# Side-chain changes in a nanobody designed against a barstar family protein

## Sequences and site

Target, a barstar family protein from Rhizobium smilacinae (possibly one domain of it): MLLQDLVNSSGSPFIVQCESGGVSLQKRLQLLGVTAYIVDIGLSRTKYDLFETFRAAMRMPYREIANWDALDEALADLSWLRPNAINIVLAGAAAFSRRDQLSFRALLTLLNVAGEEWARPVTDGEWWDRNAIPFHVYIEREATECLPFAIPALLD

Starting binder, a 124-residue nanobody: QVQLQESGGGLVQAGGSLRLSCATSTHRFSRYYMAWFRQAPGKEREFVAVLNGSDGSTDYANSVKNRFTISRDNAKNTVYLQMNSLKPEDTAVYYCAAKHILFPDDDGDDYSNWGQGTQVTVSS

Backbone model:
Amino acid sequence: MLLQDLVNSSGSPFIVQCESGGVSLQKRLQLLGVTAYIVDIGLSRTKYDLFETFRAAMRMPYREIANWDALDEALADLSWLRPNAINIVLAGAAAFSRRDQLSFRALLTLLNVAGEEWARPVTDGEWWDRNAIPFHVYIEREATECLPFAIPALLD
Amino acid sequence: QVQLQESGGGLVQAGGSLRLSCATSTHRFSRYYMAWFRQAPGKEREFVAVLNGSDGSTDYANSVKNRFTISRDNAKNTVYLQMNSLKPEDTAVYYCAAKHILFPDDDGDDYSNWGQGTQVTVSS
């Protein structure tokens, strides 16, 4: 799938790997006029460092993100960002995966589930109702090498 | 983080009924196991009932089976424990707890979100 088609899609895939190339993903997103959140987990040592990295990078209005369900709730909310589309560049993922692959797999599961949730309109008739929102996470190819499942590749 | 607040406790005669409520900060019940635990003075906290938010299935401790019913009202973001045929042995502080279905705590049975508890006293 081409990047320009992906960023407007409210369906799967929600997580894609970037092929090696001459143009950085960040520049490609900027050229499309798309705001992305750079979440650099390359120096994160534990799942708790990873939670703090997300909190800071996405300006989450909490004192801390203490566990996986707190991160899940925050990623399902994002009201402080008022998003029309959600794009996350997960930098340093290969380094983190080598340190703590179980937490890395948990993170990818959480991010994919978040994408599925944002892809569904909420029509409860309540104040929290919303339309479907495109949700995409971009990871380096090297981070996918030890995964037990395939991650779709972003085309040039 | 999911926040939980129990209510509905009190004094009741043996054989009576009581309904506990657990107000939650989330409308996303499909993501959680919702459970009730209880703790009598001098005893360890024990499991009472659980509701799987994803598929609606329930399970109960043997000591309360057929007397207690866990349920939910999604519109009110509330989980209930209906307690019938109460016995003095049911006297305890009752706690509501939540655990994420997909991301449980690494420590096994540990629920990560707890209410402050509500006292139930069953007089003989």

The site is largely helical and acidic. Target residues Asp69, Asp72, Glu73 and Glu117 lie alongside nonpolar Trp68, Ala76, Leu110 and Val113, with basic Lys47 nearby and Asn67 and Trp128 in loops. The starting binder engages it mainly through CDR1 and CDR3. Numbering is sequential along each chain and follows no antibody scheme.

All structures and binding outcomes here come from computational modelling, and none is measured. Each round alters the parent, the best design so far, and its changes carry forward only if they improve on that parent.

## Round 1: p.Phe29Leu/p.Leu102Asn/p.Asp109Glu

Relative to the parent, these changes are predicted to leave complex formation about the same. Binder positions 29 (CDR1) and 109 (CDR3) have no persistent target contact before or after, and Asn102 in CDR3 only grazes target Val113, as leucine does. Binder Arg28 trades packing on target Glu73 for packing on Glu117. The peripheral positions of the changes may explain the tolerance, and the parent stays.

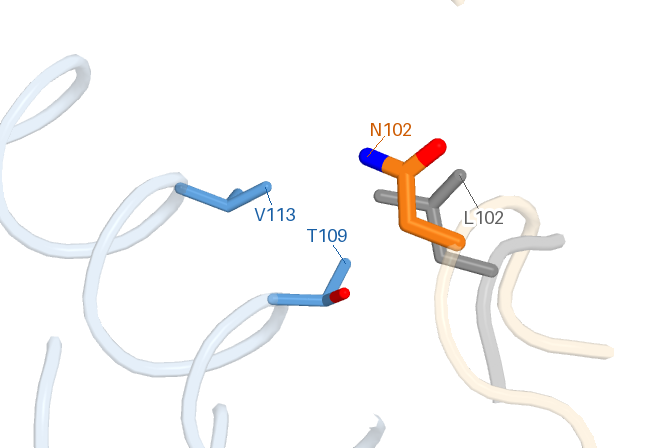
Close-up of p.Leu102Asn with target Thr109 and Val113, with the old side chain in gray, the new one in orange and target residues in blue. Dashes in these pictures mark polar contacts in a single prediction; a bond that most other predictions lack is treated as absent in the text.

## Round 2: p.Thr26Tyr

With p.Thr26Tyr, predicted binding deteriorates. Binder Thr26 in CDR1 hydrogen-bonds to target Glu73, whereas the variant cannot be placed reliably on the target. Tyrosine keeps a hydroxyl but holds it much farther from the backbone, probably too far out for the same bond. Thr26 is retained.

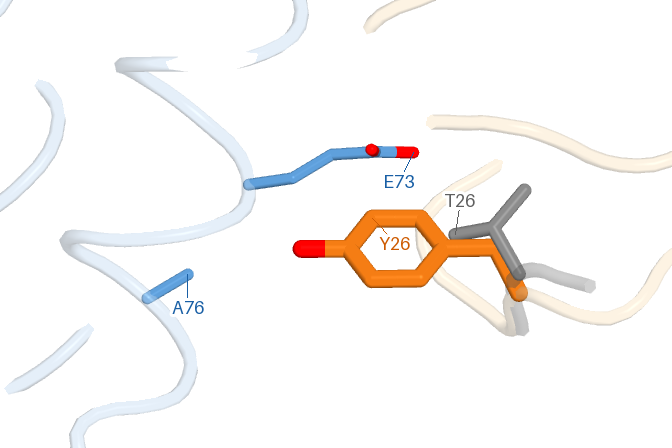
Close-up of p.Thr26Tyr with target Glu73 and Ala76.

## Round 3: p.Arg28Tyr/p.Leu102Gln/p.Phe103Arg

The modelled interface after these changes is plausibly less stable. In the parent, binder Arg28 in CDR1 forms salt bridges with target Asp72, Glu73 and Glu117. In CDR3, Phe103 rests against target Trp68, Asp72, Thr109 and Leu110, while Leu102 skims Val113. The variant's binding mode is uncertain. Removing a charge from the acidic patch and adding one to a largely nonpolar patch could each be costly, but their effects are not separated. All are discarded.

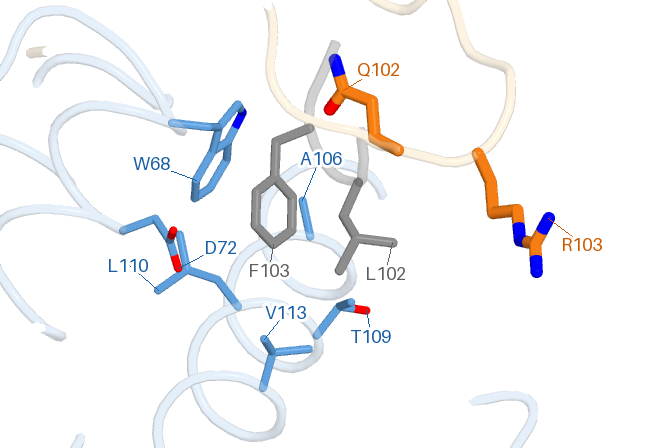
Close-up of p.Phe103Arg and p.Leu102Gln with target Trp68, Asp72, Leu110 and Val113, the variant superposed on the parent's pose.

## Round 4: p.Leu102Trp

Checked in silico, p.Leu102Trp looks like a downgrade. Binder Leu102 makes only marginal contact with target Val113, and tryptophan leaves the complex without a well-defined arrangement. Since asparagine is tolerated here in round 1, bulk is a likelier problem than polarity. Leucine stays.

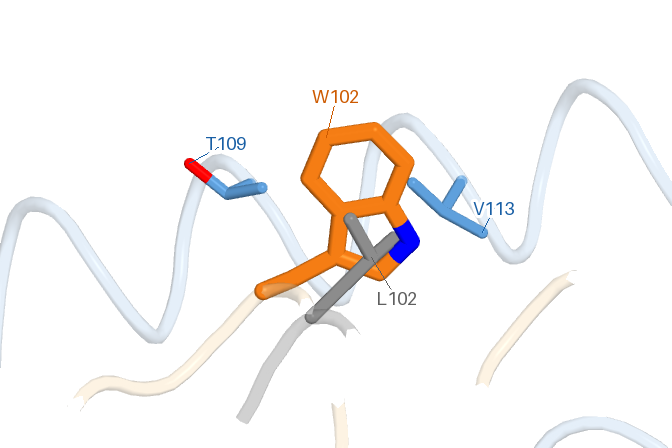
Close-up of p.Leu102Trp with target Thr109 and Val113.

## Round 5: p.Phe29Leu

On its own, p.Phe29Leu is predicted to leave complex formation essentially unaffected. Neither side chain at this CDR1 position holds a lasting contact with the target, so swapping one hydrophobic residue for another probably matters little. The parent is kept.

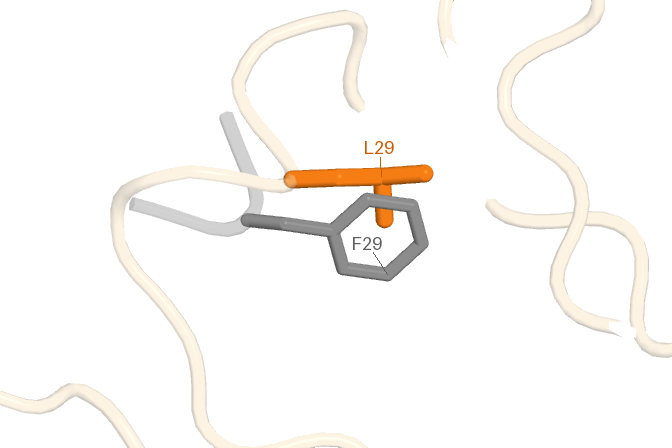
Close-up of p.Phe29Leu, with no target residue near enough to be drawn.

## Round 6: p.Thr26Pro

Computed binding falls with p.Thr26Pro. Proline lacks the hydroxyl with which binder Thr26 can bond to target Glu73, and it also constrains the backbone. No dependable pose emerges. Together with round 2, this suggests that the position needs a short hydrogen-bond donor, and threonine remains.

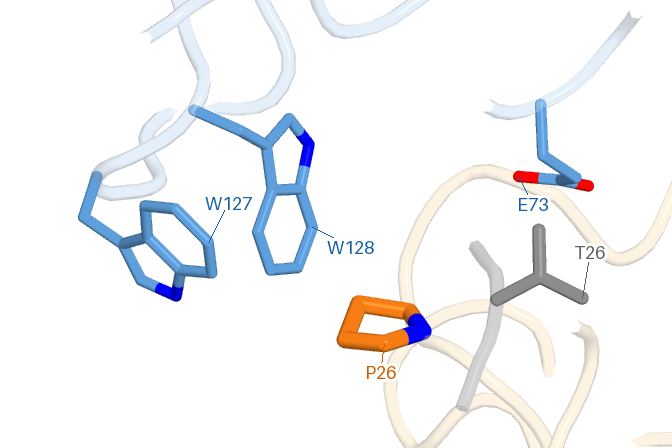
Close-up of p.Thr26Pro with target Glu73, Trp127 and Trp128, the variant superposed on the parent's pose.

## Round 7: p.His100Asn

After p.His100Asn, the predicted interface is plausibly more stable. Binder His100 in CDR3 lies against target Asp69 and Asp72 but hydrogen-bonds only to Asp72. Asn100 bonds to both and still packs against Asp69. Binder Tyr32 also gains a hydrogen bond and packing with Asp69, while Arg28 loses its packing on Glu73. A compact, neutral amide appears well suited to donating bonds to neighbouring carboxylates. This variant becomes the parent.

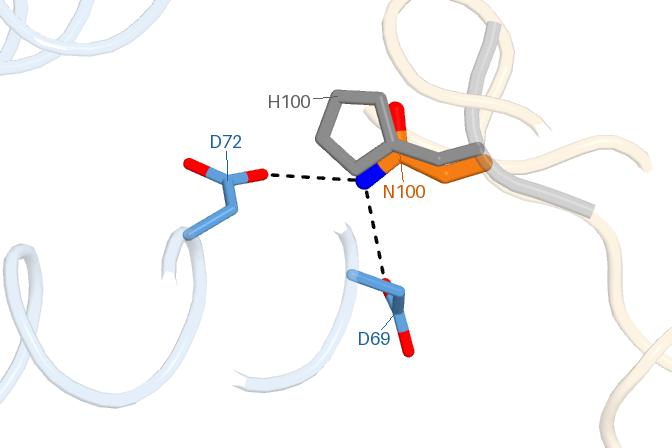
Close-up of p.His100Asn with target Asp69 and Asp72.

## Round 8: p.Asn100Asp

In silico, p.Asn100Asp looks like a large downgrade. The parent's hydrogen bonds from Asn100 to target Asp69 and Asp72 give way to a complex that cannot be modelled with confidence. Aspartate has nearly the same shape as asparagine, but replaces the donor group with a negative charge that these acids probably repel. Asn100 is kept.

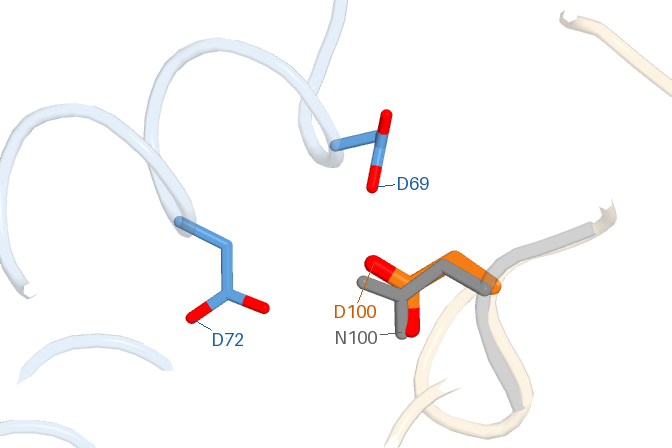
Close-up of p.Asn100Asp with target Asp69 and Asp72, the variant superposed on the parent's pose.

## Round 9: p.His27Met/p.Phe103Tyr/p.Asn113Ser

Relative to the parent, this set is predicted to strongly disfavor complex formation. In the parent, binder His27 (CDR1) leans on target Trp128, Phe103 sits against Trp68 and Leu110, and Asn113 (CDR3) hydrogen-bonds to Asp69. The variant has no reliable placement. Tyrosine may bury a hydroxyl in nonpolar surroundings, but the loss cannot be assigned to any one change. None is adopted.

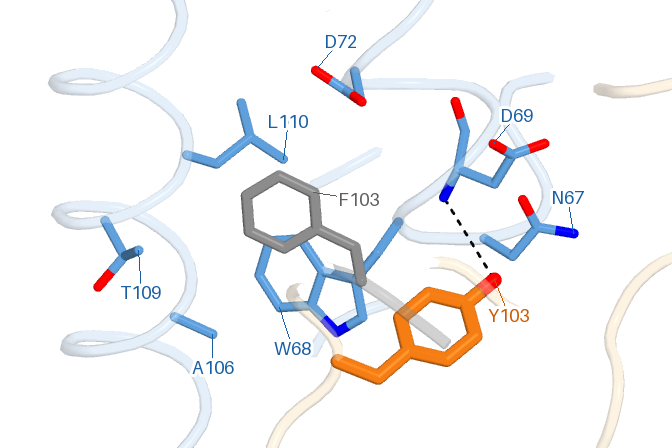
Close-up of p.Phe103Tyr with target Trp68, Asp72, Ala106, Thr109 and Leu110.

## Round 10: p.Ser112Asp

With p.Ser112Asp, modelled binding weakens. In the current parent, binder Ser112 in CDR3 just brushes target Asn67, and aspartate brushes both Asn67 and Asp69. It gains no firm interaction and brings a negative charge close to another, which may account for the penalty. Serine stays.

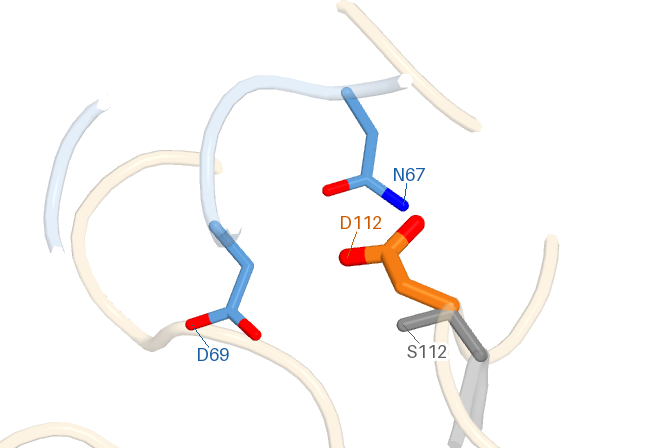
Close-up of p.Ser112Asp with target Asn67 and Asp69.

## Round 11: p.Tyr32Arg/p.Phe103Met/p.Asn113Arg

The computed interface is plausibly less stable after these changes. In CDR1, binder Arg32 replaces tyrosine's hydrogen bonds to target Asp69 and Glu73 with salt bridges. Met103 keeps phenylalanine's packing on Trp68, Thr109 and Leu110, losing Asp72 and gaining Ala106. Arg113 scarcely reaches Asp69, to which asparagine hydrogen-bonds. New salt bridges thus do not ensure a better design, although the responsible change is unresolved. The parent stands.

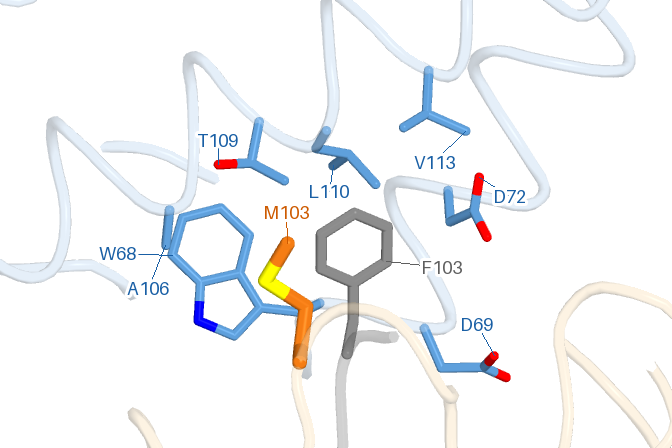
Close-up of p.Phe103Met with target Trp68, Asp72, Ala106, Thr109 and Leu110.

## Round 12: p.Phe29Leu/p.Tyr32Lys/p.Asn113Tyr

Assessed in silico, this combination looks like an upgrade. Binder Lys32 forms salt bridges with target Asp69 and Glu73 in place of tyrosine's hydrogen bonds. Tyr113 preserves the hydrogen bond to Asp69 and adds packing against it, while Leu29 stays clear of the target. Because p.Phe29Leu alone is neutral in round 5, the gain probably comes from position 32, position 113 or both. All three changes enter the new parent.

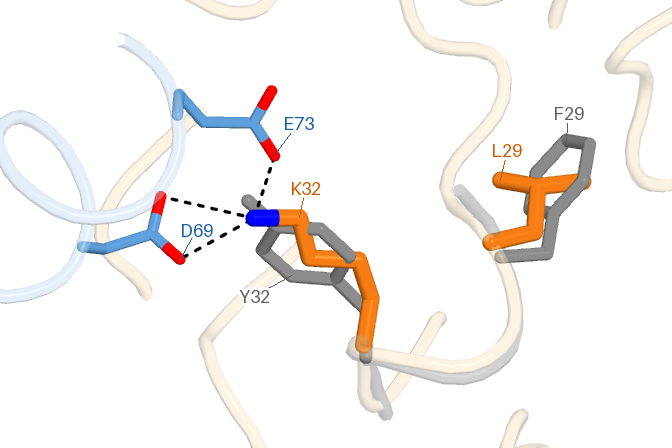
Close-up of p.Tyr32Lys and p.Phe29Leu with target Asp69 and Glu73.

## Round 13: p.Asp107Asn

Compared with the parent, p.Asp107Asn is predicted to favor complex formation. Binder Asp107 in CDR3 hydrogen-bonds to target Asn67, whereas Asn107 has no stable target contact. Neighbouring binder Asp106, however, gains a hydrogen bond to the backbone of target Asp69. Shedding a negative charge near an acidic surface may outweigh the lost bond. The change is carried forward.

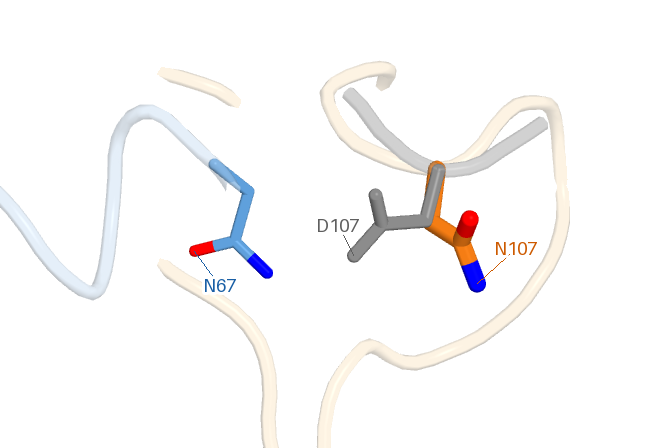
Close-up of p.Asp107Asn with target Asn67.

## Round 14: p.Asn100Ile/p.Ser112Arg/p.Tyr113Phe

Predicted binding declines with these CDR3 changes. Binder Ile100 packs against target Asp69 and Asp72, but only a backbone hydrogen bond to Asp69 stands in for asparagine's bonds. Arg112 presses on Asn67 and Asp69 more closely than serine does, and Phe113 keeps tyrosine's packing on Asp69 without its hydrogen bond. The binder also shifts, losing contacts that include Thr26 with target Glu73 and Phe103 with target Leu110. Extra packing seems a poor substitute for donors beside these acids, though no change is isolated. The parent is retained.

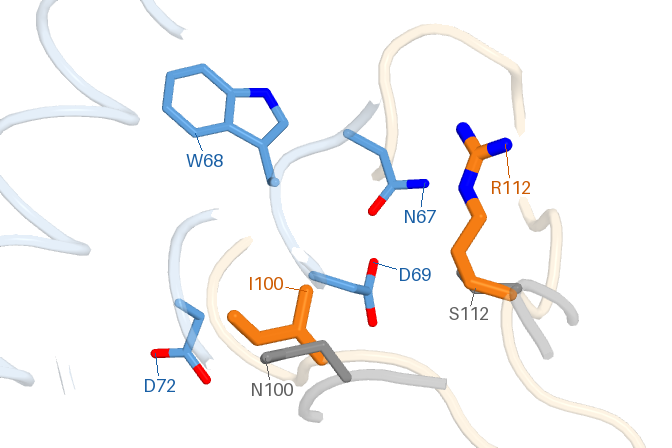
Close-up of p.Asn100Ile and p.Ser112Arg with target Asn67, Trp68, Asp69 and Asp72.

## Round 15: p.His27Ile

The interface modelled after p.His27Ile is plausibly less stable. Binder His27 packs against target Trp128, whereas Ile27 lies against Glu73. That glutamate loses its contacts with binder Val2 and Thr26, although it gains a backbone hydrogen bond with Arg28, and binder Arg31 picks up packing on target Val113. The branched side chain appears to unsettle CDR1 while giving up a ring-to-ring contact. Histidine remains.

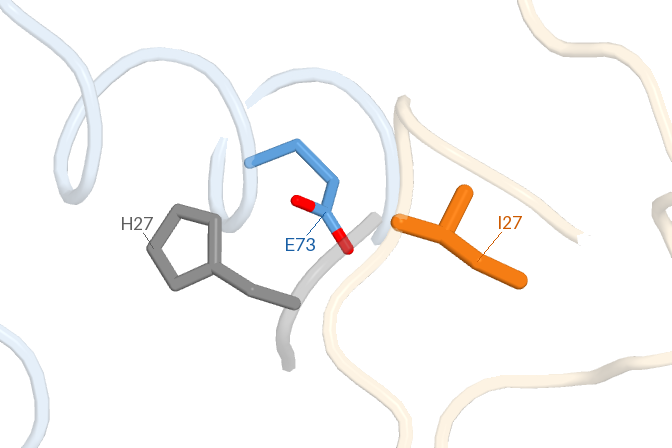
Close-up of p.His27Ile with target Glu73, the parent binder superposed on the new pose.

## Round 16: p.Lys32Tyr/p.Ser112Asn/p.Tyr113Asn

Checked computationally, this set looks like a substantial downgrade. Binder Tyr32 offers target Asp69 and Glu73 hydrogen bonds and packing in place of lysine's salt bridges. Asn112, like serine, makes only glancing contact, and Asn113 keeps the hydrogen bond to Asp69 but not the packing. Binder Asp106 also loses its contacts with target Asn67 and Trp68. The missing charge at position 32 is a plausible cause, but it is not tested alone. The set is dropped.

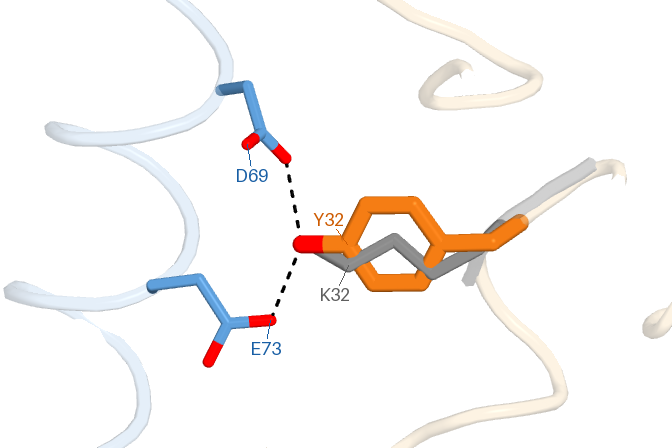
Close-up of p.Lys32Tyr with target Asp69 and Glu73.

## Round 17: p.Lys32Arg

Relative to the parent, p.Lys32Arg is predicted to disfavor complex formation. Binder Arg32 makes the same salt bridges to target Asp69 and Glu73 and adds packing on Glu73, so the contacts do not explain the loss. Lysine's smaller charged tip may fit better between the acids. Lys32 is kept.

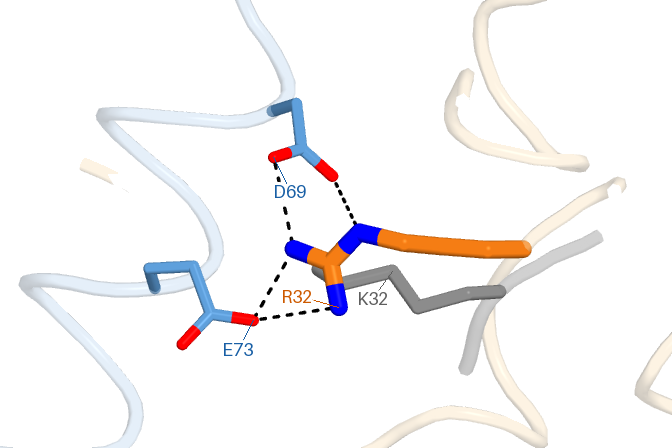
Close-up of p.Lys32Arg with target Asp69 and Glu73.

## Round 18: p.Tyr113Asn

With p.Tyr113Asn, predicted binding improves. Binder Tyr113 hydrogen-bonds to and packs against target Asp69, whereas Asn113 hardly meets it. Binder Asp106 also loses its packing on target Asn67 and its bond to the Asp69 backbone, so the contacts leave this gain unexplained. The result suggests that Lys32, rather than Tyr113, underlies the gain in round 12, and that the loss in round 16 involves position 32 or 112. The change is adopted.

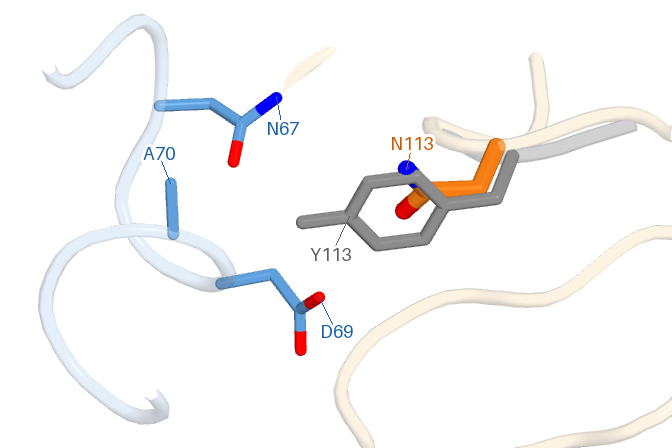
Close-up of p.Tyr113Asn with target Asn67, Asp69 and Ala70.

## Final design

The best design is the round 18 variant, which differs from the start by p.Phe29Leu/p.Tyr32Lys/p.His100Asn/p.Asp107Asn. It is predicted to bind far better than the starting nanobody, with a confidently modelled interface.

Final sequence: QVQLQESGGGLVQAGGSLRLSCATSTHRLSRKYMAWFRQAPGKEREFVAVLNGSDGSTDYANSVKNRFTISRDNAKNTVYLQMNSLKPEDTAVYYCAAKNILFPDDNGDDYSNWGQGTQVTVSS

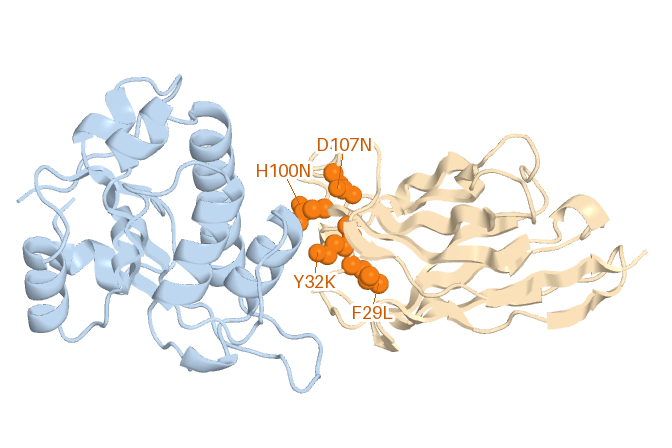
The whole final complex, with the target in pale blue, the binder in pale orange and side chains that differ from the start as orange spheres.

## What the target wants from a binder

The predictions favor positive charges and compact hydrogen-bond donors facing the target's acids. In CDR1, binder Arg28 pairs with target Asp72, Glu73 and Glu117, and Arg31 with Glu117. Position 32 bridges Asp69 and Glu73, where lysine is preferred to arginine. Short, neutral donors suit binder position 26 (threonine, to target Glu73) and position 100 (asparagine, to target Asp69 and Asp72).

Nonpolar contacts complete the modelled interface. Binder His27 rests on target Trp128, Leu102 on Val113, and Phe103 on Trp68, Ala106 and Leu110. Every variant replacing Phe103 fares worse, although each carries other changes too.

The predictions disfavor aspartate at binder positions 100, 107 and 112, while binder Asp106 has a complementary partner in target Lys47. They also disfavor tyrosine or proline at 26, isoleucine at 27 and tryptophan at 102. Position 29 accepts leucine or phenylalanine, and at 113 asparagine is favored over tyrosine despite making less contact.